# Side-chain chemistry of a minibinder against a bacterial protein

A surface that mixes hydrophobic side chains, charges and exposed backbone poses a chemical problem: a binder has to displace water without leaving polar groups unpaired. Here that surface spanned strands, loops and helices of a bacterial putative glutathione S-transferase-related transmembrane protein. All structures and effects below were computed, and none came from measurement.

Target sequence: MQERKNNAANNADTSDREIIMSRLIDAPRELVWEAMTKPEHVVHWWGPNGFTNTLEKMDFRVGGEWHHVMHGPDGKNYPNRSVYTAIDKPHRIEFCTGGTYKGDPNAIFEAIWTFEVVDGQTKVTIHLFFPDAEARKMALEKIGAIEGGNQTLARLAGYVIKT

Starting 85-residue minibinder: SEIEKIVRSLDPKLLEEAIERAKDDPEYAFYLNIAIGDYFDETSSREIKKKLLEVAEKLVEKVDEWMGIVAEVLFRLQKKRYEAE

Backbone model:
């Protein structure tokens, strides 16, 4: 529901390669920013329901690498490697994710997280860009990227309210 | 690494064993896929790139779920670059 509302507001011909998800979180932006950018926080909330994390490194700077392993409810381990490509504190974080370890912006996808203050709350928006329409289709259909993204945002919301 | 040596050897038997192991081990599949991509990007040999594409295609056939998506996306991007040469 929130994604479709936000997608309608941002319908400028980018829908075939992107996914947009957002959530209004009842916490100040500073707290949400710290939850997103501090290793001791990220490890506790990141990922869809049932996932836990082991953090290998999180060098939070442009060109810095973020390496972690997501431990699935299926008992399997899913390594992830990302490179931060832009940081505009406290408004915006960009990183690219994929199997290629270098900072190639054309890896599996690029993620843009934005943090907007709305009536004392924080609207967090995740904007994913895929290399083509087929990659987007696979993310939606094979892994349920919208459901997973919304669960991740809910876990962030739950984490910062409790913190 | 051992996986990197296996990929660079282009030994069909070692590669087949690696792909079979990757089938049920997403962590192994992840590092195998990286090693394939790294060598693909490093080499200027079209023959080696073609062999790496064949390995990547077999990997896509064996792996599932998230790693299946990662492998398929990378294979398709590599194939597109190969064909543009």
């Amino acid at each position: 529901m929130q994604e479709r509302k936000n997608n309608a507001a941002n319908n400028a011909d980018t829908s075939d390669r992107e996914i947009i998800m957002s959530r209004l979180i009842d916490a100040p932006r500073e707290l949400v920013w710290e939850a997103m950018t501090k290793p001791e926080h990220v490890v506790h909330w990141w990922g869809p329901n049932g996932f836990t994390n082991t953090l290998e490194k999180m060098d939070f700077r442009v060109g810095g690498e973020w390496h972690h392993v997501m431990h699935g409810p299926d008992g399997k381990n899913y390594p992830n490697r990302s490179v931060y490509t832009a940081i505009d504190k406290p408004h915006r974080i960009e990183f690219c994710t994929g199997g290629t370890y270098k900072g190639d912006p054309n890896a599996i996808f690029e993620a843009i997280w934005t943090f907007e203050v709305v009536d004392g709350q924080t609207k967090v928006t995740i904007h994913l860009f895929f290399p083509d329409a087929e990659a987007r289709k696979m993310a939606l259909e094979k892994i349920g990227a919208i459901e997973g993204g919304n669960q991740t945002l809910a876990r962030l919301a739950g984490y910062v309210i409790k913190t | 690494s051992e996986i990197e040596k296996i990929v660079r050897s282009l030994d069909p038997k070692l590669l087949e064993e690696a792909i079979e192991r990757a089938k049920d081990d997403p962590e192994y599949a992840f590092y195998l896929n990286i090693a394939i991509g790294d060598y693909f990007d490093e080499t200027s040999s079209r023959e080696i790139k073609k062999k790496l594409l064949e390995v990547a295609e077999k990997l896509v056939e064996k792996v599932d779920e998230w790693m299946g998506i990662v492998a398929e996306v990378l294979f398709r991007l590599q194939k597109k670059r190969y064909e543009a040469e």

Each variant carried one mutation and was compared with the working design, the best design up to that point.

## Helix 5 and the adjoining loop

For the Val73→Phe variant, predicted affinity fell. Valine had rested against target Ile108, and with phenylalanine the binder could not be placed reliably. The ring may have been too bulky.

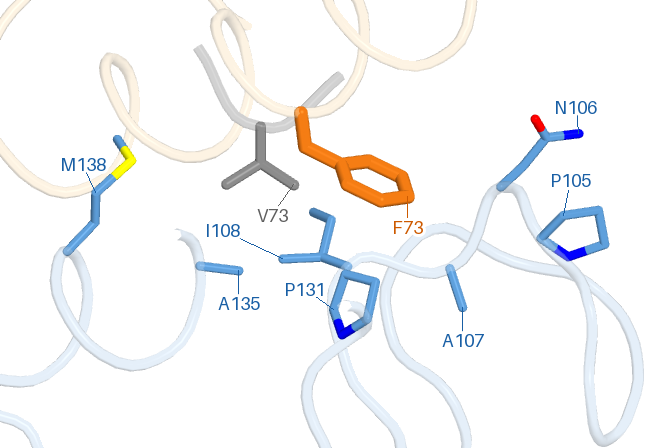
Val73→Phe near target Ile108 and Ala135, with the old side chain gray, the new one orange and target residues blue. These views use one predicted model apiece and draw its polar contacts as dashes; a bond that most other predictions lack is treated as absent in the text.

With Ile69→Glu, the binder was predicted to hold the target far less firmly. Isoleucine had touched target Met138, Lys142 and Ile143, and the variant gave no dependable complex. Burying a charge in this largely nonpolar patch was probably costly.

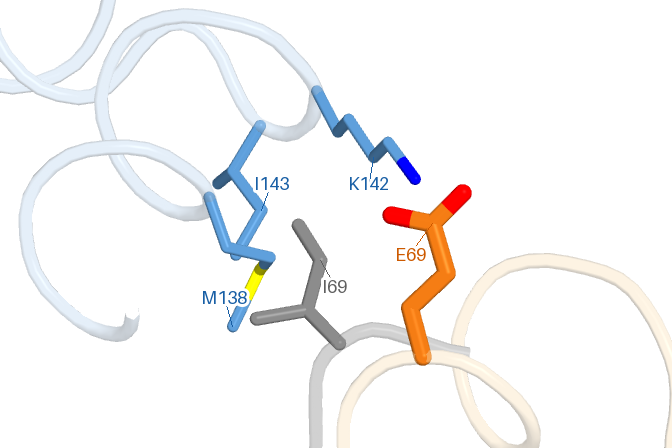
Ile69→Glu beside target Met138, Lys142 and Ile143.

With Glu65→Phe in place, the modelled target was engaged about as well as by the working design, and the mutation was not kept. This loop position went from grazing target Tyr78 to lying against it, while binder Ile69 lost contact with target Lys142.

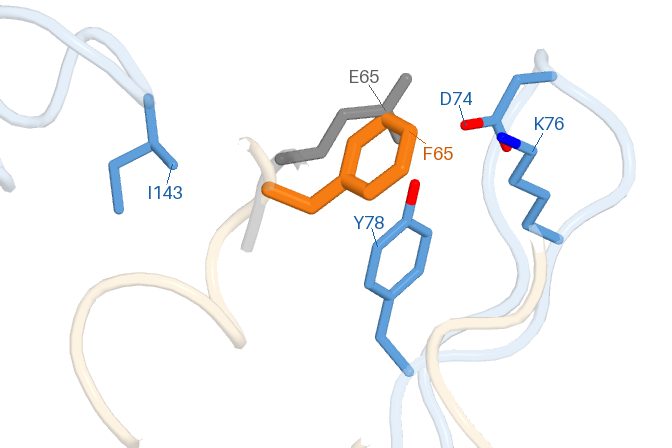
Glu65→Phe near target Asp74 and Tyr78.

## Helix 3 and the target's strands

For the Glu27→Gln variant, computed affinity dropped. Glutamate had lain against target Pro79, and the neutral amide left the binder's placement uncertain. That contact alone did not explain the loss.

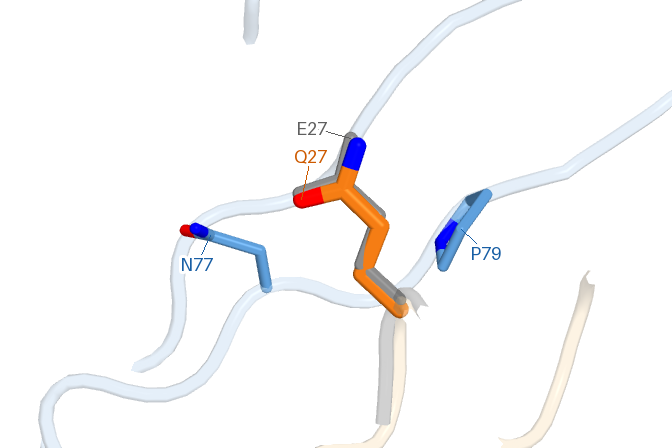
Glu27→Gln beside target Asn77 and Pro79.

With Phe30→Arg, the modelled binder held the target far less firmly. The ring had covered target Pro79 and Arg81, and no convincing complex emerged with arginine, which probably sacrificed that packing and brought two positive charges together.

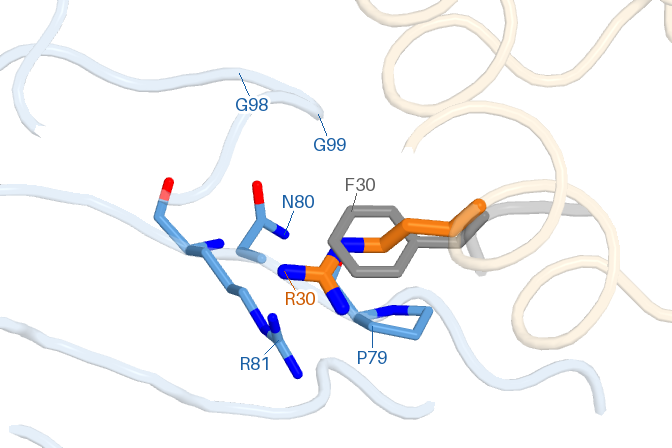
Phe30→Arg laid onto the earlier design's pose, near target Pro79 and Arg81.

## Positions along both helices

With Glu72→Asn in helix 5, predicted engagement improved, and this became the working design. Both residues touched target Met138. Binder Asp64 gained a salt bridge to target Lys142, which lost contact with binder Ile69. The bridge may have helped, as may removing an acid near target Glu134.

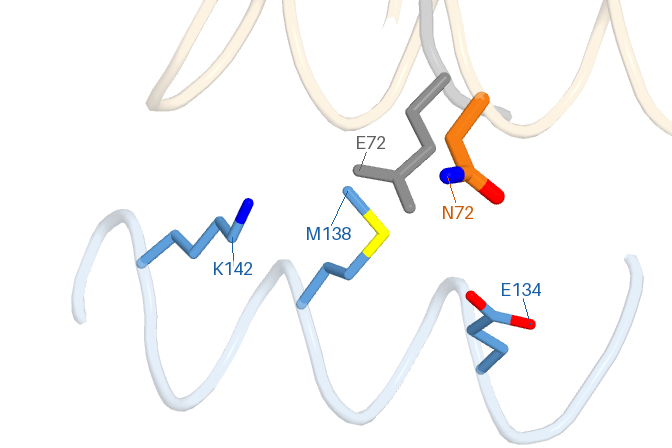
Glu72→Asn with target Glu134, Met138 and Lys142.

For the Glu27→Tyr variant, expected affinity fell. Glutamate had made a backbone-to-backbone hydrogen bond with target Asn77 and touched Pro79, whereas tyrosine met target Val69 in a shifted complex. New contacts, including a hydrogen bond from binder Asp41 to target Asn106, apparently did not offset losing the backbone bond and binder Asp64's salt bridge.

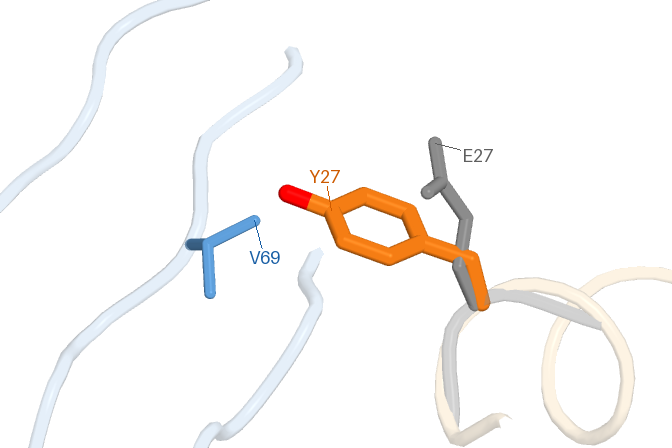
Glu27→Tyr near target Val69, with the old binder laid onto the new pose.

With Asn72→Phe, the binder was predicted to hold the target about as firmly, and asparagine stayed. The ring reached target Glu134 as well as Met138, but binder Arg76 stopped packing against Glu134, perhaps an even trade.

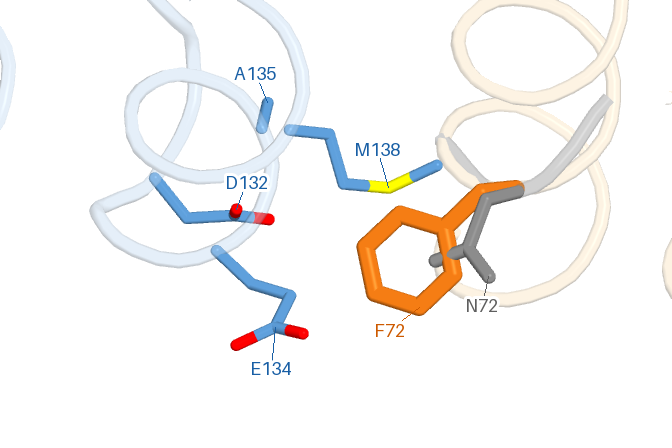
Asn72→Phe with target Asp132, Glu134 and Met138.

With Ile34→Glu in helix 3, the modelled target was engaged better, and the mutation was carried forward. Isoleucine had only brushed target Arg81, whereas glutamate formed a salt bridge with it, the likely source of the gain. Binder Tyr31 also reached target Pro79, and binder Leu77 met target Asn106.

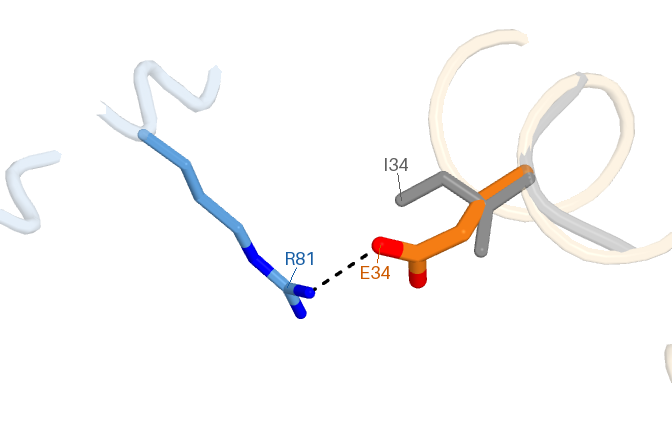
Ile34→Glu beside target Arg81.

For the Ile69→Phe variant, predicted affinity rose, making it the working design. The ring retained isoleucine's contacts with target Met138, Ala139 and Ile143 and added Ile108, Phe109, Phe130 and Ala135. Filling this hydrophobic pocket seemingly outweighed losing the salt bridge between binder Asp64 and target Lys142.

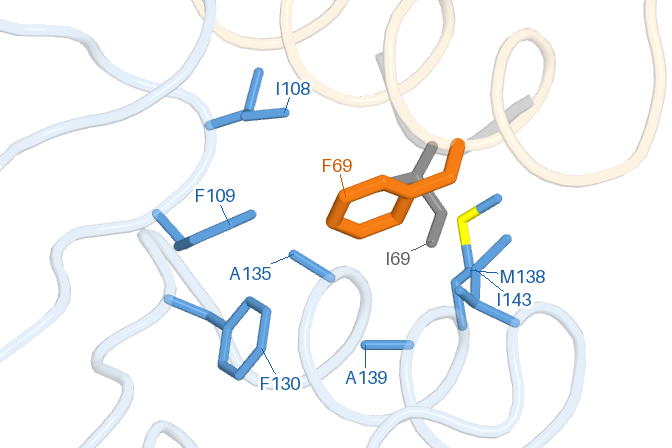
Ile69→Phe among target Ile108, Phe109, Phe130, Met138 and Ile143.

With Asn72→Phe, now alongside Phe69, the modelled binder held the target less firmly. The ring again added target Glu134 to its Met138 contact, but binder Glu27 lost a hydrogen bond and packing with target Asn77, and binder Tyr31 left target Pro79. The previously neutral mutation may have changed how helix 3 was seated in this background.

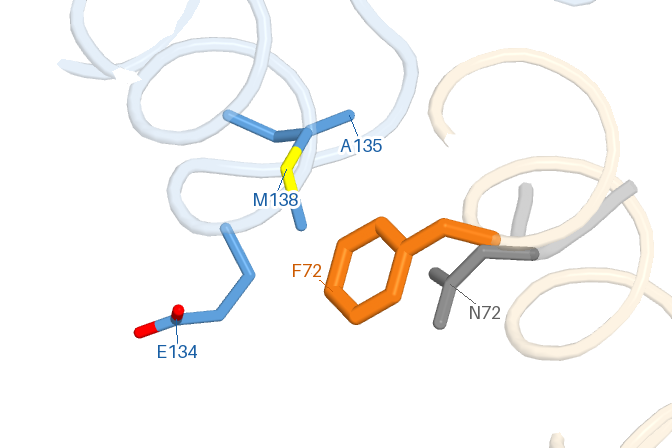
Asn72→Phe near target Glu134, Ala135 and Met138.

With Tyr31→Glu in place, computed engagement was far worse. Tyrosine had leaned on target Pro79, while glutamate found no lasting partner. Binder Glu27 lost a hydrogen bond to target Asn77, and binder Phe69 lost target Ile108 and Phe109, suggesting that tyrosine helped position both helices.

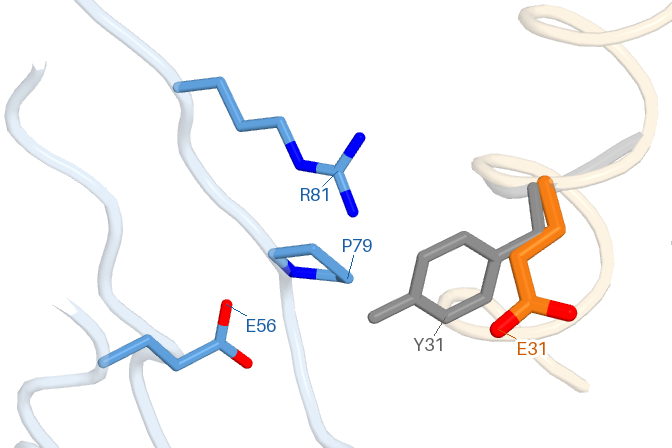
Tyr31→Glu with target Glu56, Pro79 and Arg81.

For the Gly68→Leu variant, predicted affinity declined. Glycine in helix 5 had scarcely reached target Met138, and leucine packed against it. The contacts did not explain the decline.

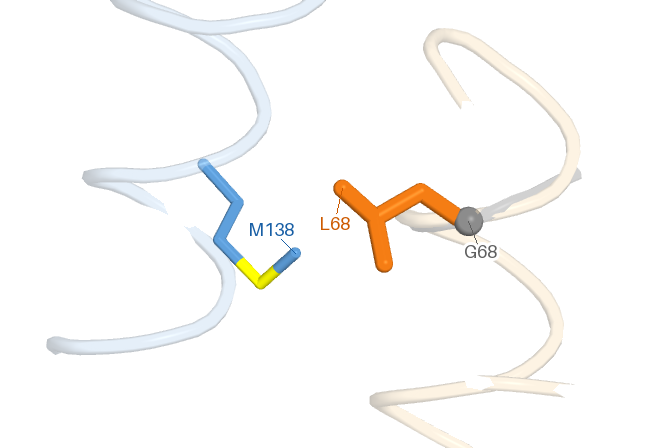
Gly68→Leu beside target Met138.

## The strand surface around target Pro79

With Phe30→Ala, the binder was predicted to hold the target far less firmly. It had no reliable placement, presumably because a methyl group could not replace a ring spanning target Pro79 and Arg81.

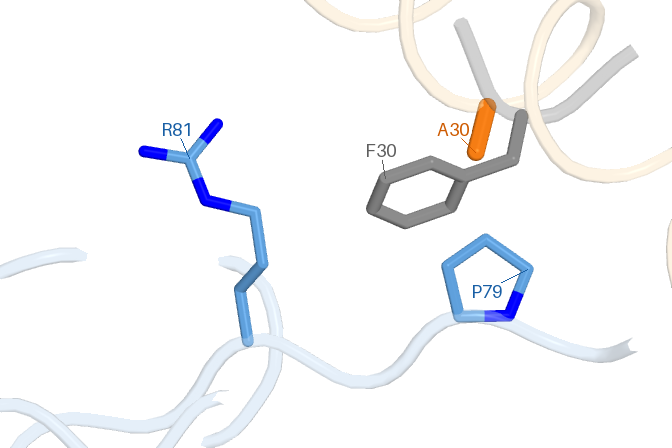
Phe30→Ala beside target Pro79 and Arg81.

With Pro26→Trp in helix 3, the modelled target was engaged far worse. Tryptophan kept proline's contacts with target Lys76 and Tyr78, but binder Glu27 lost its hydrogen bonds to target Asn77, and binder Tyr31 lost target Pro79. The bulky indole may have pushed the helix off the strand.

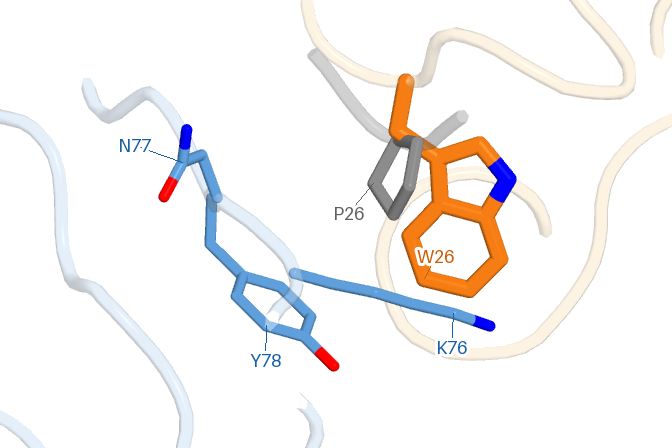
Pro26→Trp with target Lys76, Asn77 and Tyr78.

For the Phe30→Trp variant, computed affinity fell sharply. The larger ring still covered target Pro79 and Arg81 and added Asn80. However, binder Glu27 lost a hydrogen bond to target Asn77 and binder Phe69 lost target Phe109, suggesting that the extra bulk disturbed the wider fit.

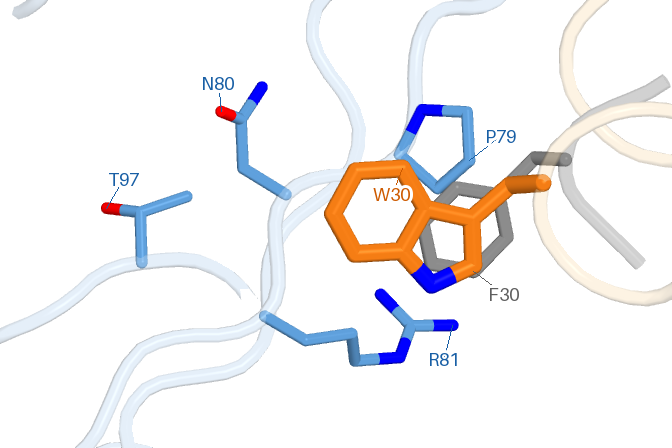
Phe30→Trp with target Pro79, Asn80 and Arg81.

With Phe30→Leu, the modelled binder held the target much less firmly. Leucine kept target Pro79 but missed Arg81, which binder Tyr31 now touched, and binder Glu27 came away from target Asn77. Hydrophobicity alone seemed insufficient at position 30.

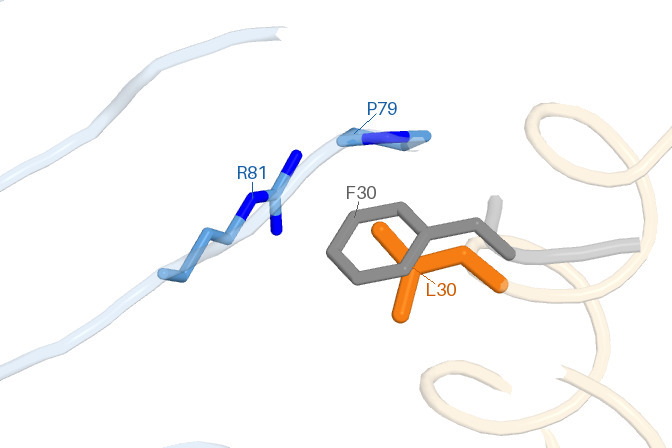
Phe30→Leu near target Pro79 and Arg81.

## The loop around target Asn106

With Leu74→Gln in helix 5, predicted engagement was better than for the working design, and the mutation was kept. Leucine had only skimmed target Asn106 and Ile108. Glutamine hydrogen-bonded to the Asn106 backbone and lay against Ile108, probably suiting a loop that offered both polar and nonpolar partners.

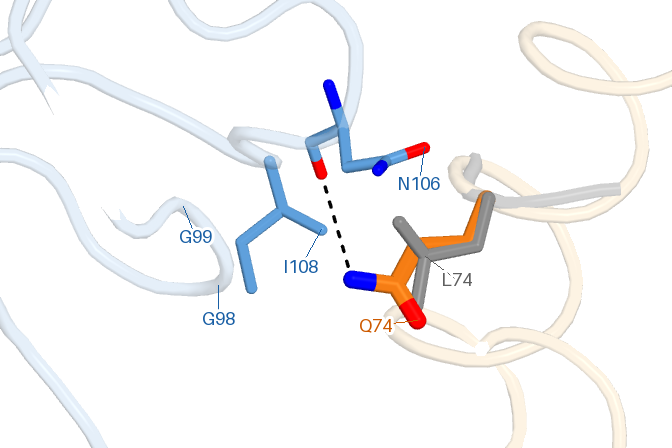
Leu74→Gln near target Asn106 and Ile108.

## What the target wants from a binder

The best design overall combined Ile34→Glu, Ile69→Phe, Glu72→Asn and Leu74→Gln, and was predicted to bind far better than the start, with a confidently modelled interface.

Final sequence: SEIEKIVRSLDPKLLEEAIERAKDDPEYAFYLNEAIGDYFDETSSREIKKKLLEVAEKLVEKVDEWMGFVANVQFRLQKKRYEAE

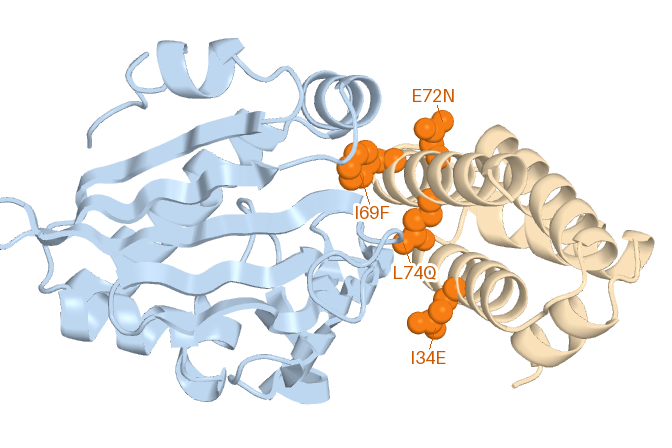
The final complex, with the target pale blue, the binder pale orange and side chains that differ from the start as orange spheres.

On binder helix 3, the predictions favored a close fit to the target's strands: compact Pro26 against Lys76 and Tyr78, Glu27 hydrogen-bonded to Asn77, Tyr31 on Pro79, and an acid at position 34 paired with Arg81. Binder Phe30 appeared to need its particular size and flat shape, since smaller, larger and charged replacements all fared far worse.

On helix 5, they favored phenylalanine at 69 to fill the hydrophobic pocket, asparagine at 72, compact valine at 73, and glutamine at 74 to reach the loop backbone. Binder Trp66 and Val70 added nonpolar packing, and binder Arg76 formed salt bridges with target Asp132 and Glu134, though these binder positions were never varied.

The predictions argued against acids at binder positions 31 and 69, glutamine or tyrosine at 27, and added bulk at 26, 68, 72 or 73. Extra local contact was a poor guide to predicted affinity, especially when hydrogen bonding to target Asn77 was lost in exchange.